Client: The target is a GAF domain-containing protein from Hymenobacter: MASSPAHPSPRPDLPTFRHVLQHQGVHAALGYLNQGTTHRYTGVFRFDGQHSRNLVLFDRYDARVRHGQAVPLVEAFCSLVGSQRESLQILNAFTDPLAQQVDTLVVSYCGVVIYDTQGQLYGTLCHYDFDLCQQIPLNLQLLEVAAPLLYETLQRAAM

The starting minibinder is: DLEYFRKRFIRLYKRAQRFRNGDEEDPEELLRELRQLRQRLERFVRDFRRRYSDDEDQQLMQRMYQLLRAFRSLYDFVQRRYRAARRRRRDD

Co-folded model of the target and the binder:
């Protein structure tokens, strides 16, 4: 560690995330978060009792994609995030024993809980892919602080 | 039927996780099953594309390509594990 752990560049940060969210909206903000990972997708999902429903989806290979209407979303890993109310990271689903509990095609995943204003389970914010992703330091803390901001913005848009 | 392929994929990948635990399974048989099922899915996707020309089914097509990518990832994972296991037996 002769060069010591320099701040990994270039990583998304909260002030810039806030600015993008405020001025460009949720989809652009998810795209900004996606710059900190190699996962293809970043999404916000809501639990509706039977499914994890996608509200907004960013696809790094096709920025025209804004919603995951035709694809069942990562509800299996999202279910683990929701039921345990803990952030989750799956580096390789083919070797992670947690993948035995879910029937998913997702190979790499990380996600955090989104709570409503009453502290109740609302949904998840996650990165995911159907292939292995580069193992770079993942900023789960940024996802955790981004989640309530995304929630608030999504509630205002629904009005 | 895309759900058929998805369910078969899930069974095969969970079976592949068990290779880590021992010498119980024939990895060449698993690789053959994966290859055959992927080829059948590729044919299904090609036939679907010819009949339902674009646009309206773009989300379903994306789902099919995601499944094809997952099959490729699983096949590569099993193949790498099989080659590593053969290397260890030869070295022992």
């Amino acid at each position: 560690m002769a060069s010591s752990p320099a701040h990994p560049s270039p990583r998304p940060d909260l002030p810039t995330f806030r600015h993008v969210l405020q001025h460009q909206g949720v989809h652009a903000a998810l795209g900004y978060l996606n710059q900190g990972t190699t996962h293809r997708y970043t999404g916000v999902f809501r639990f509706d009792g039977q499914h994890s429903r996608n509200l907004v989806l960013f696809d790094r290979y096709d920025a025209r994609v804004r919603h995951g209407q035709a694809v069942p979303l990562v509800e299996a890993f999202c279910s683990l995030v929701g039921s345990q109310r803990e952030s989750l990271q799956i580096l390789n689903a083919f070797t992670d024993p947690l993948a035995q509990q879910v029937d998913t095609l997702v190979v790499s995943y990380c996600g955090v809980v989104i709570y409503d204003t009453q502290g109740q389970l609302y949904g998840t914010l996650c990165h995911y892919d159907f292939d292995l992703c580069q193992q770079i330091p993942l900023n789960l803390q940024l996802l955790e602080v981004a989640a309530p901001l995304l929630y608030e913005t999504l509630q205002r848009a629904a009005m | 039927d895309l759900e058929y392929f998805r369910k078969r994929f899930i069974r095969l990948y969970k079976r592949a996780q068990r290779f880590r635990n021992g010498d119980e399974e024939d990895p060449e048989e698993l690789l053959r099953e994966l290859r055959q099922l992927r080829q059948r899915l590729e044919r299904f996707v090609r036939d679907f594309r010819r009949r339902y020309s674009d646009d309206e089914d773009q989300q379903l097509m994306q789902r099919m390509y995601q499944l094809l990518r997952a099959f490729r990832s699983l096949y590569d994972f099993v193949q790498r594990r099989y080659r590593a296991a053969r290397r260890r037996r030869r070295d022992d």

Consultant: Every effect described here rests on how a model scores the interface, so structures and outcomes alike are computed, not measured.

Client: What does the first step, R69I in the binder's helix 3, do?

Consultant: Predicted affinity holds level, so the starting design stays. R69 only grazes the target's F130 and D131, whereas isoleucine rests against both. The binder's R72 gains a salt bridge to D131, but its K14 loses a backbone hydrogen bond to target V102, and these effects may cancel.

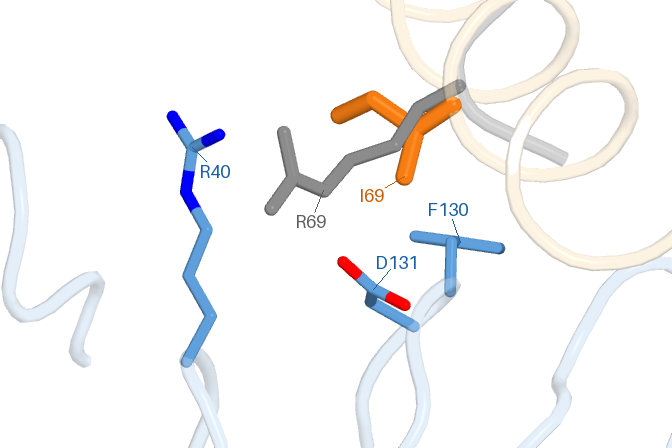
R69I is shown near target R40, F130 and D131, with the old side chain gray, the new one orange and target residues blue. Only one of the repeated predictions is pictured each time, with dashes for its possible hydrogen bonds; only those that persist from model to model count as bonds in the text.

Client: And R63V, on the same helix?

Consultant: It ranks lower and is dropped. Valine touches target Q69, where arginine has no steady partner, and the binder's R72 again pairs with target D131. However, binder R6 leaves target L105, and binder Q17 loses its hydrogen bond to target Q100. Those distant losses may outweigh the gains.

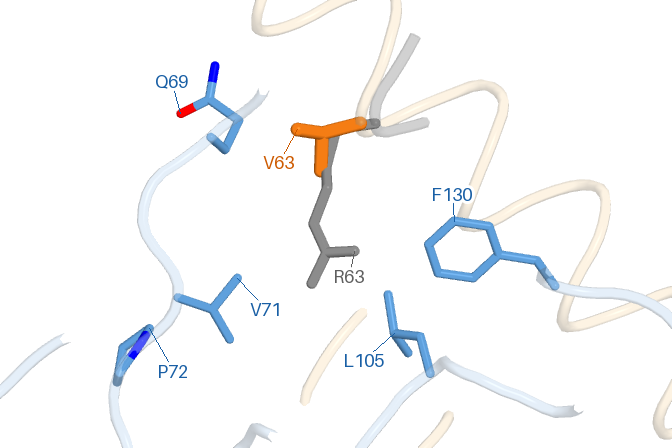
R63V appears with target Q69, V71, P72, L105 and F130.

Client: What about F9L in helix 1, together with R63K and S73D in helix 3?

Consultant: Computed binding goes down sharply, and the binder can no longer be placed reliably. In the starting design, F9 leans on target L105, while S73 touches target F94 and hydrogen-bonds to D131 and the F130 backbone. An aspartate there could repel D131, but no single substitution can be blamed.

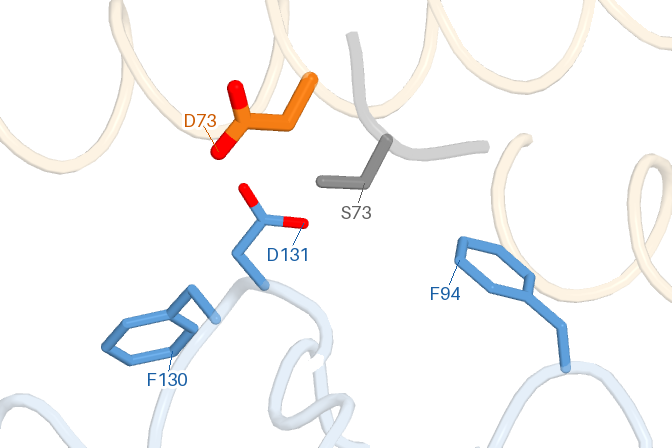
S73D is drawn beside target F94, F130 and D131.

Client: How does K14V in helix 1 fare?

Consultant: Predicted affinity falls steeply. K14 forms a salt bridge with target D103, lies against Q100 and hydrogen-bonds to the backbones of Q100 and V102. A short, nonpolar valine cannot supply those polar links, which probably explains the loss, although the variant's pose is uncertain.

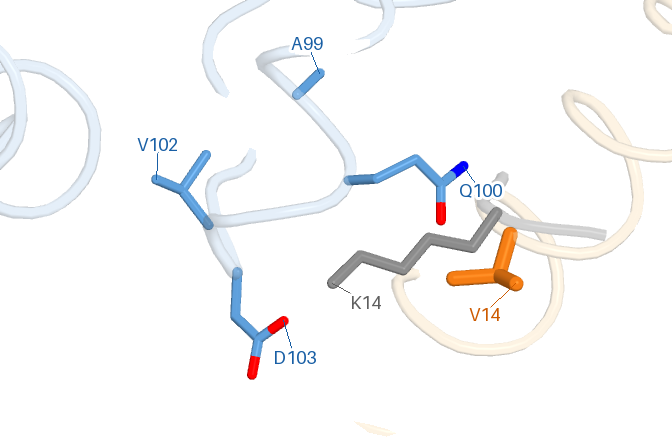
K14V is laid onto the earlier design's pose, beside target A99, Q100, V102 and D103.

Client: What happens with Q59N in helix 3?

Consultant: The ranking hardly moves, and glutamine stays. Either amide merely brushes target Q69. A salt bridge appears between binder R69 and target D129, without evident benefit.

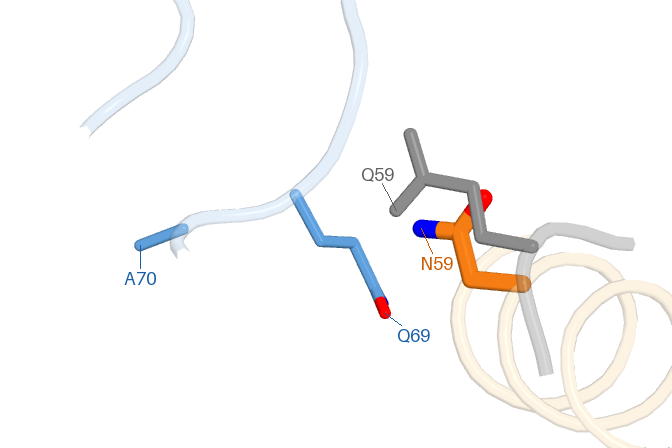
Q59N is shown with target Q69 and A70.

Client: And Q17S in helix 1?

Consultant: Computed binding is about the same, so serine is not adopted. Q17 hydrogen-bonds to target Q100 and the backbones of A93, F94 and D96, while serine keeps only the bond to Q100. Those backbone bonds may add little, perhaps because they replace equally good bonds to water.

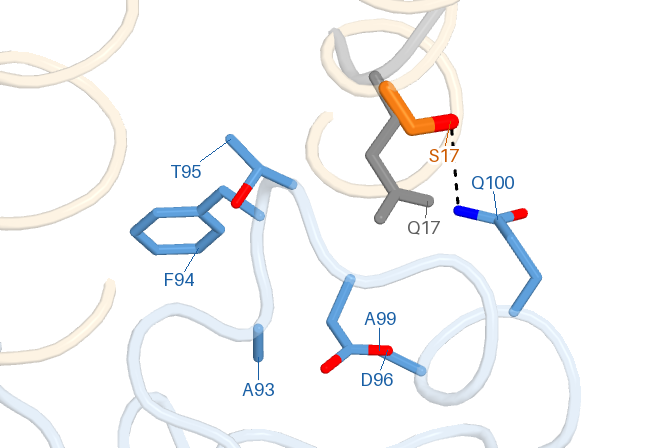
Q17S appears among target A93, F94, T95, D96, A99 and Q100.

Client: What does L74K in helix 3 do?

Consultant: It is predicted to impair binding severely. L74 sits against the ring of target F94, and with lysine no trustworthy arrangement emerges. The likely cause is the cost of burying a charge against a hydrophobic surface.

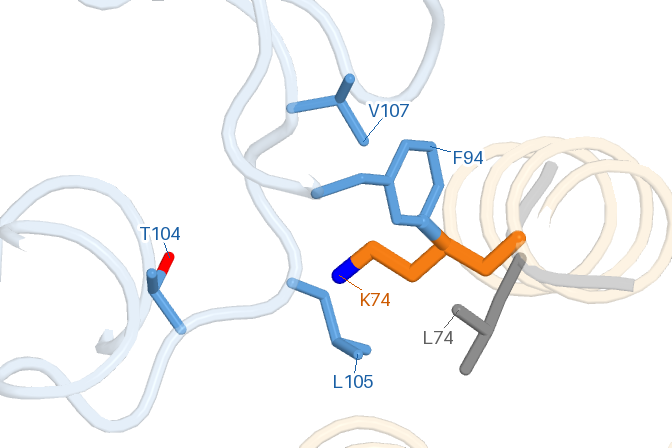
L74K is drawn with target F94, T104, L105 and V107.

Client: Suppose Q59L, Q66R and S73N come together in helix 3?

Consultant: That design ranks far lower, with no dependable pose to inspect. Q66 originally hydrogen-bonds to target Y41 and contacts F130, and S73 fits against target F94 while bonding to F130 and D131. Larger side chains might crowd either site. Both steps that replace S73 fare badly, but neither isolates it.

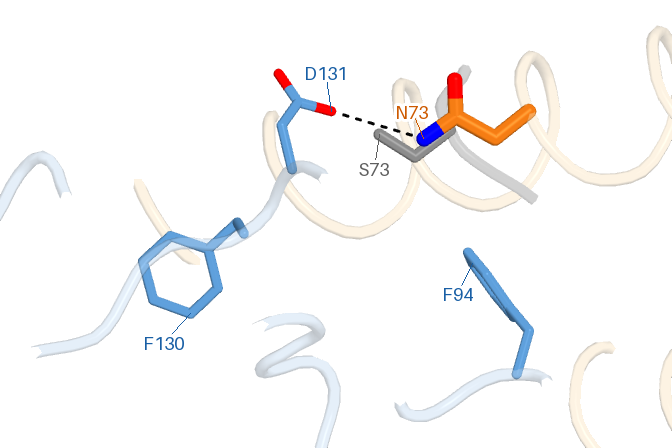
S73N is shown next to target F94, F130 and D131.

Client: How about Y13R in helix 1?

Consultant: Predicted affinity rises, making this the best design so far. Tyrosine lies against target F94 and A99. Arginine keeps the F94 contact and adds hydrogen bonds to the backbones of A99, V102 and T104. Its long stem and donor-rich tip seem to suit a loop offering both a ring and backbone carbonyls. Binder K14 gives up its own backbone bonds to that loop, while binder R6 and S73 settle against target E75 and D131, respectively.

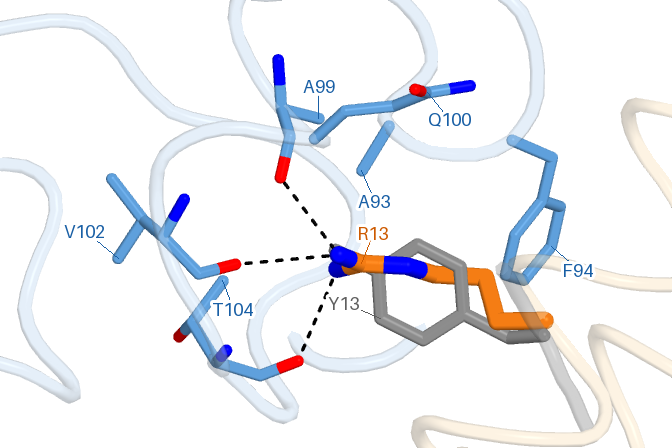
Y13R appears with target A93, F94, A99, Q100, V102 and T104.

Client: With R13 carried forward, what does I10Y in the same helix do?

Consultant: Computed binding goes down a long way, so isoleucine stays. I10 nestles against target D103 and T104. Tyrosine also reaches L105 and hydrogen-bonds to the D103 and T104 backbones, but binder K14 loses its salt bridge to D103, and binder R6 no longer rests on target E75 and L105. The bulky ring may make its contacts at its neighbours' expense.

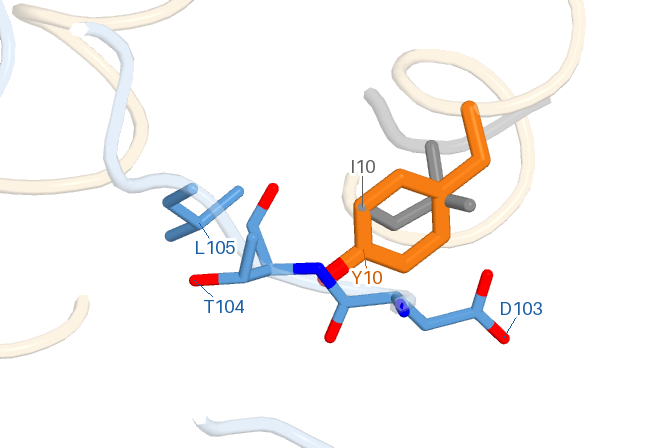
I10Y is drawn against target D103, T104 and L105.

Client: And Q17F, further along helix 1?

Consultant: It ranks higher and joins R13 in the best design so far. In the R13 design, glutamine hydrogen-bonds to target Q100 and the T95 backbone. Phenylalanine instead spreads across T95, P97 and Q100, although binder S73 loses its bond to the target's F130 backbone. Since serine makes little difference earlier, covering this surface appears more useful than hydrogen bonding to it.

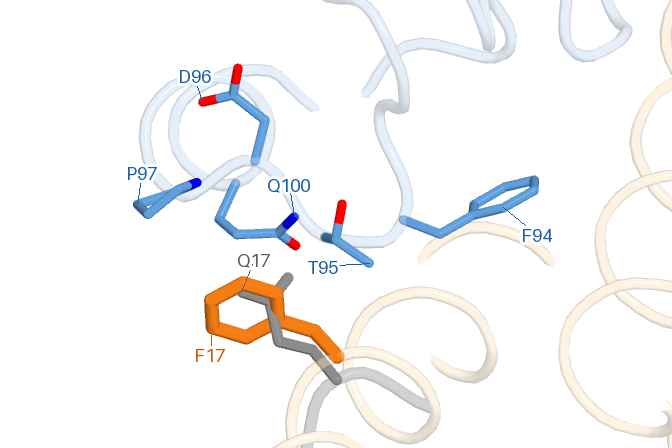
Q17F is shown beside target F94, T95, D96, P97 and Q100.

Client: What comes of Q59R in helix 3?

Consultant: Predicted affinity is essentially unchanged, and the substitution is left out. Arginine reaches target Q69, while glutamine has no lasting contact in this design. As with asparagine, the position seems to matter little.

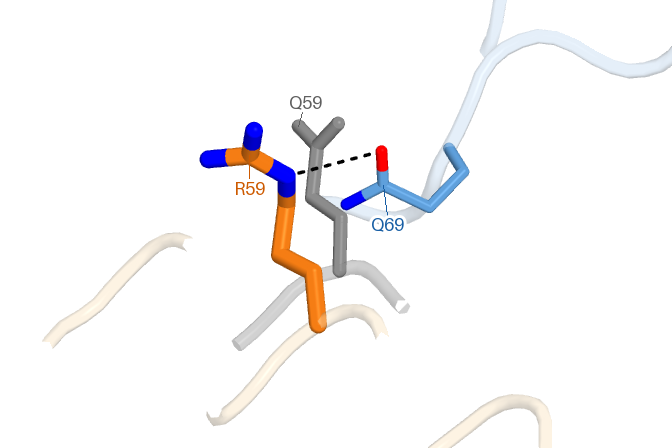
Q59R appears with target Q69.

Client: What about R11E in helix 1?

Consultant: It ranks about equally, so R11 stays. Neither side chain consistently touches the target, which probably explains why reversing the charge is tolerated.

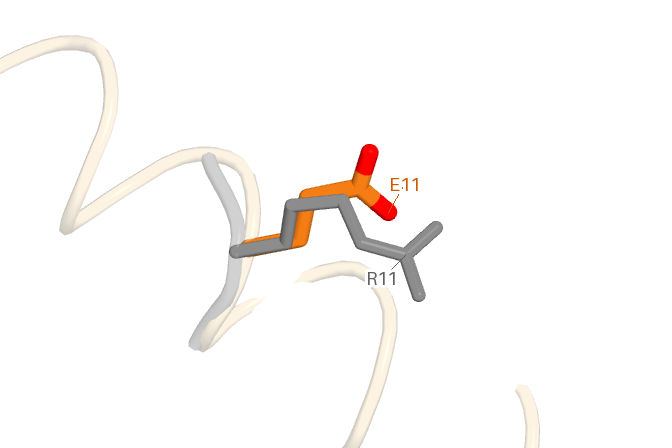
R11E is shown with no target residue close enough to draw.

Client: And R63Q in helix 3?

Consultant: Computed binding holds steady, and arginine is retained. R63 by now touches target Q69, and glutamine keeps that contact while adding a hydrogen bond. Given the earlier valine result, a flexible polar side chain may suit this spot better than a branched one that favors helices less, though the surrounding designs differ.

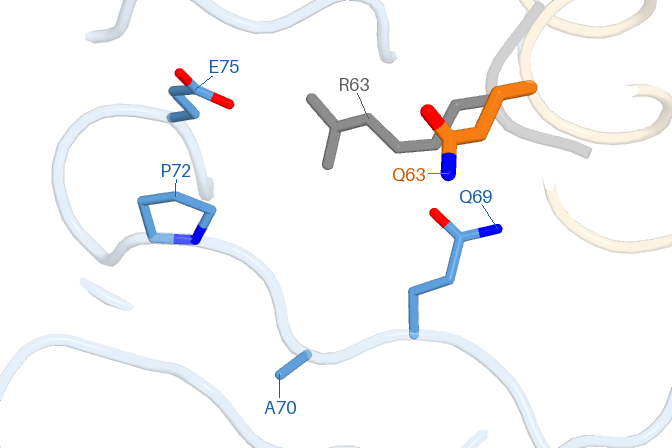
R63Q is drawn near target Q69, A70, P72 and E75.

Client: How do R6I and R20I in helix 1 fare together with L74F in helix 3?

Consultant: The combination is predicted to improve binding and is kept. I6 retains the contact with target L105 but gives up arginine's salt bridge to E75 and hydrogen bond to the D103 backbone. I20 touches target F94 as well as T95, where arginine reaches only T95, and F74 meets F94 as leucine does. Elsewhere, binder K14 regains its bond to the target's Q100 backbone, and binder A70 contacts target L105 and forms a backbone-to-backbone hydrogen bond with F130. Fuller hydrophobic cover of F94 is a plausible reason, but the individual contributions cannot be separated.

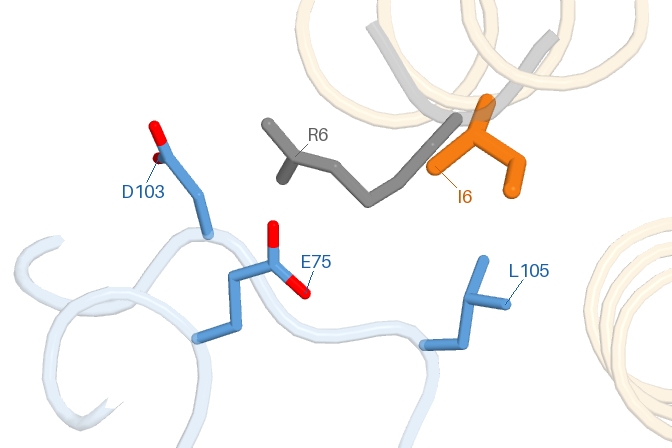
R6I appears with target E75, D103 and L105.

Client: Which design is best overall?

Consultant: The one carrying R6I, Y13R, Q17F, R20I and L74F, which ranks far higher than the start and has a confidently predicted interface: DLEYFIKRFIRLRKRAFRFINGDEEDPEELLRELRQLRQRLERFVRDFRRRYSDDEDQQLMQRMYQLLRAFRSFYDFVQRRYRAARRRRRDD

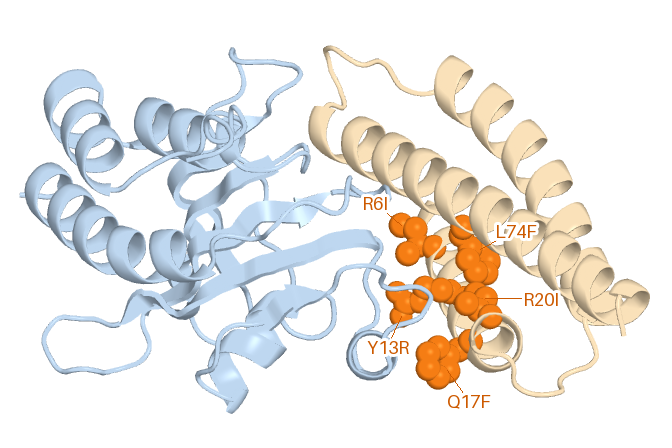
The whole final complex shows the target in pale blue, the binder in pale orange and the side chains that differ from the start as orange spheres.

Client: So what does this target want from a binder?

Consultant: The predictions favor hydrophobic cover for the target's F94 and L105, supplied by helices 1 and 3. Binder I20, F74 and F77 gather around F94, while I6, F9, L67 and A70 meet L105. An aromatic ring at binder position 17 extends that cover over target T95, P97 and Q100.

They also favor long, positive side chains facing the target loop from A99 to T104: arginine at binder position 13 for its backbone, and lysine at 14 for D103. Beside them, position 10 does much better with isoleucine than with tyrosine. Keeping the binder's S73 near target D131 and Q66 near target F130 looks prudent, though that evidence comes from combined substitutions.

The changes to avoid in the binder are a charge at 74, a short nonpolar residue at 14, a bulky ring at 10 and valine at 63. Positions 11 and 59 appear tolerant, and extra contact with target Q69 brings no predicted gain.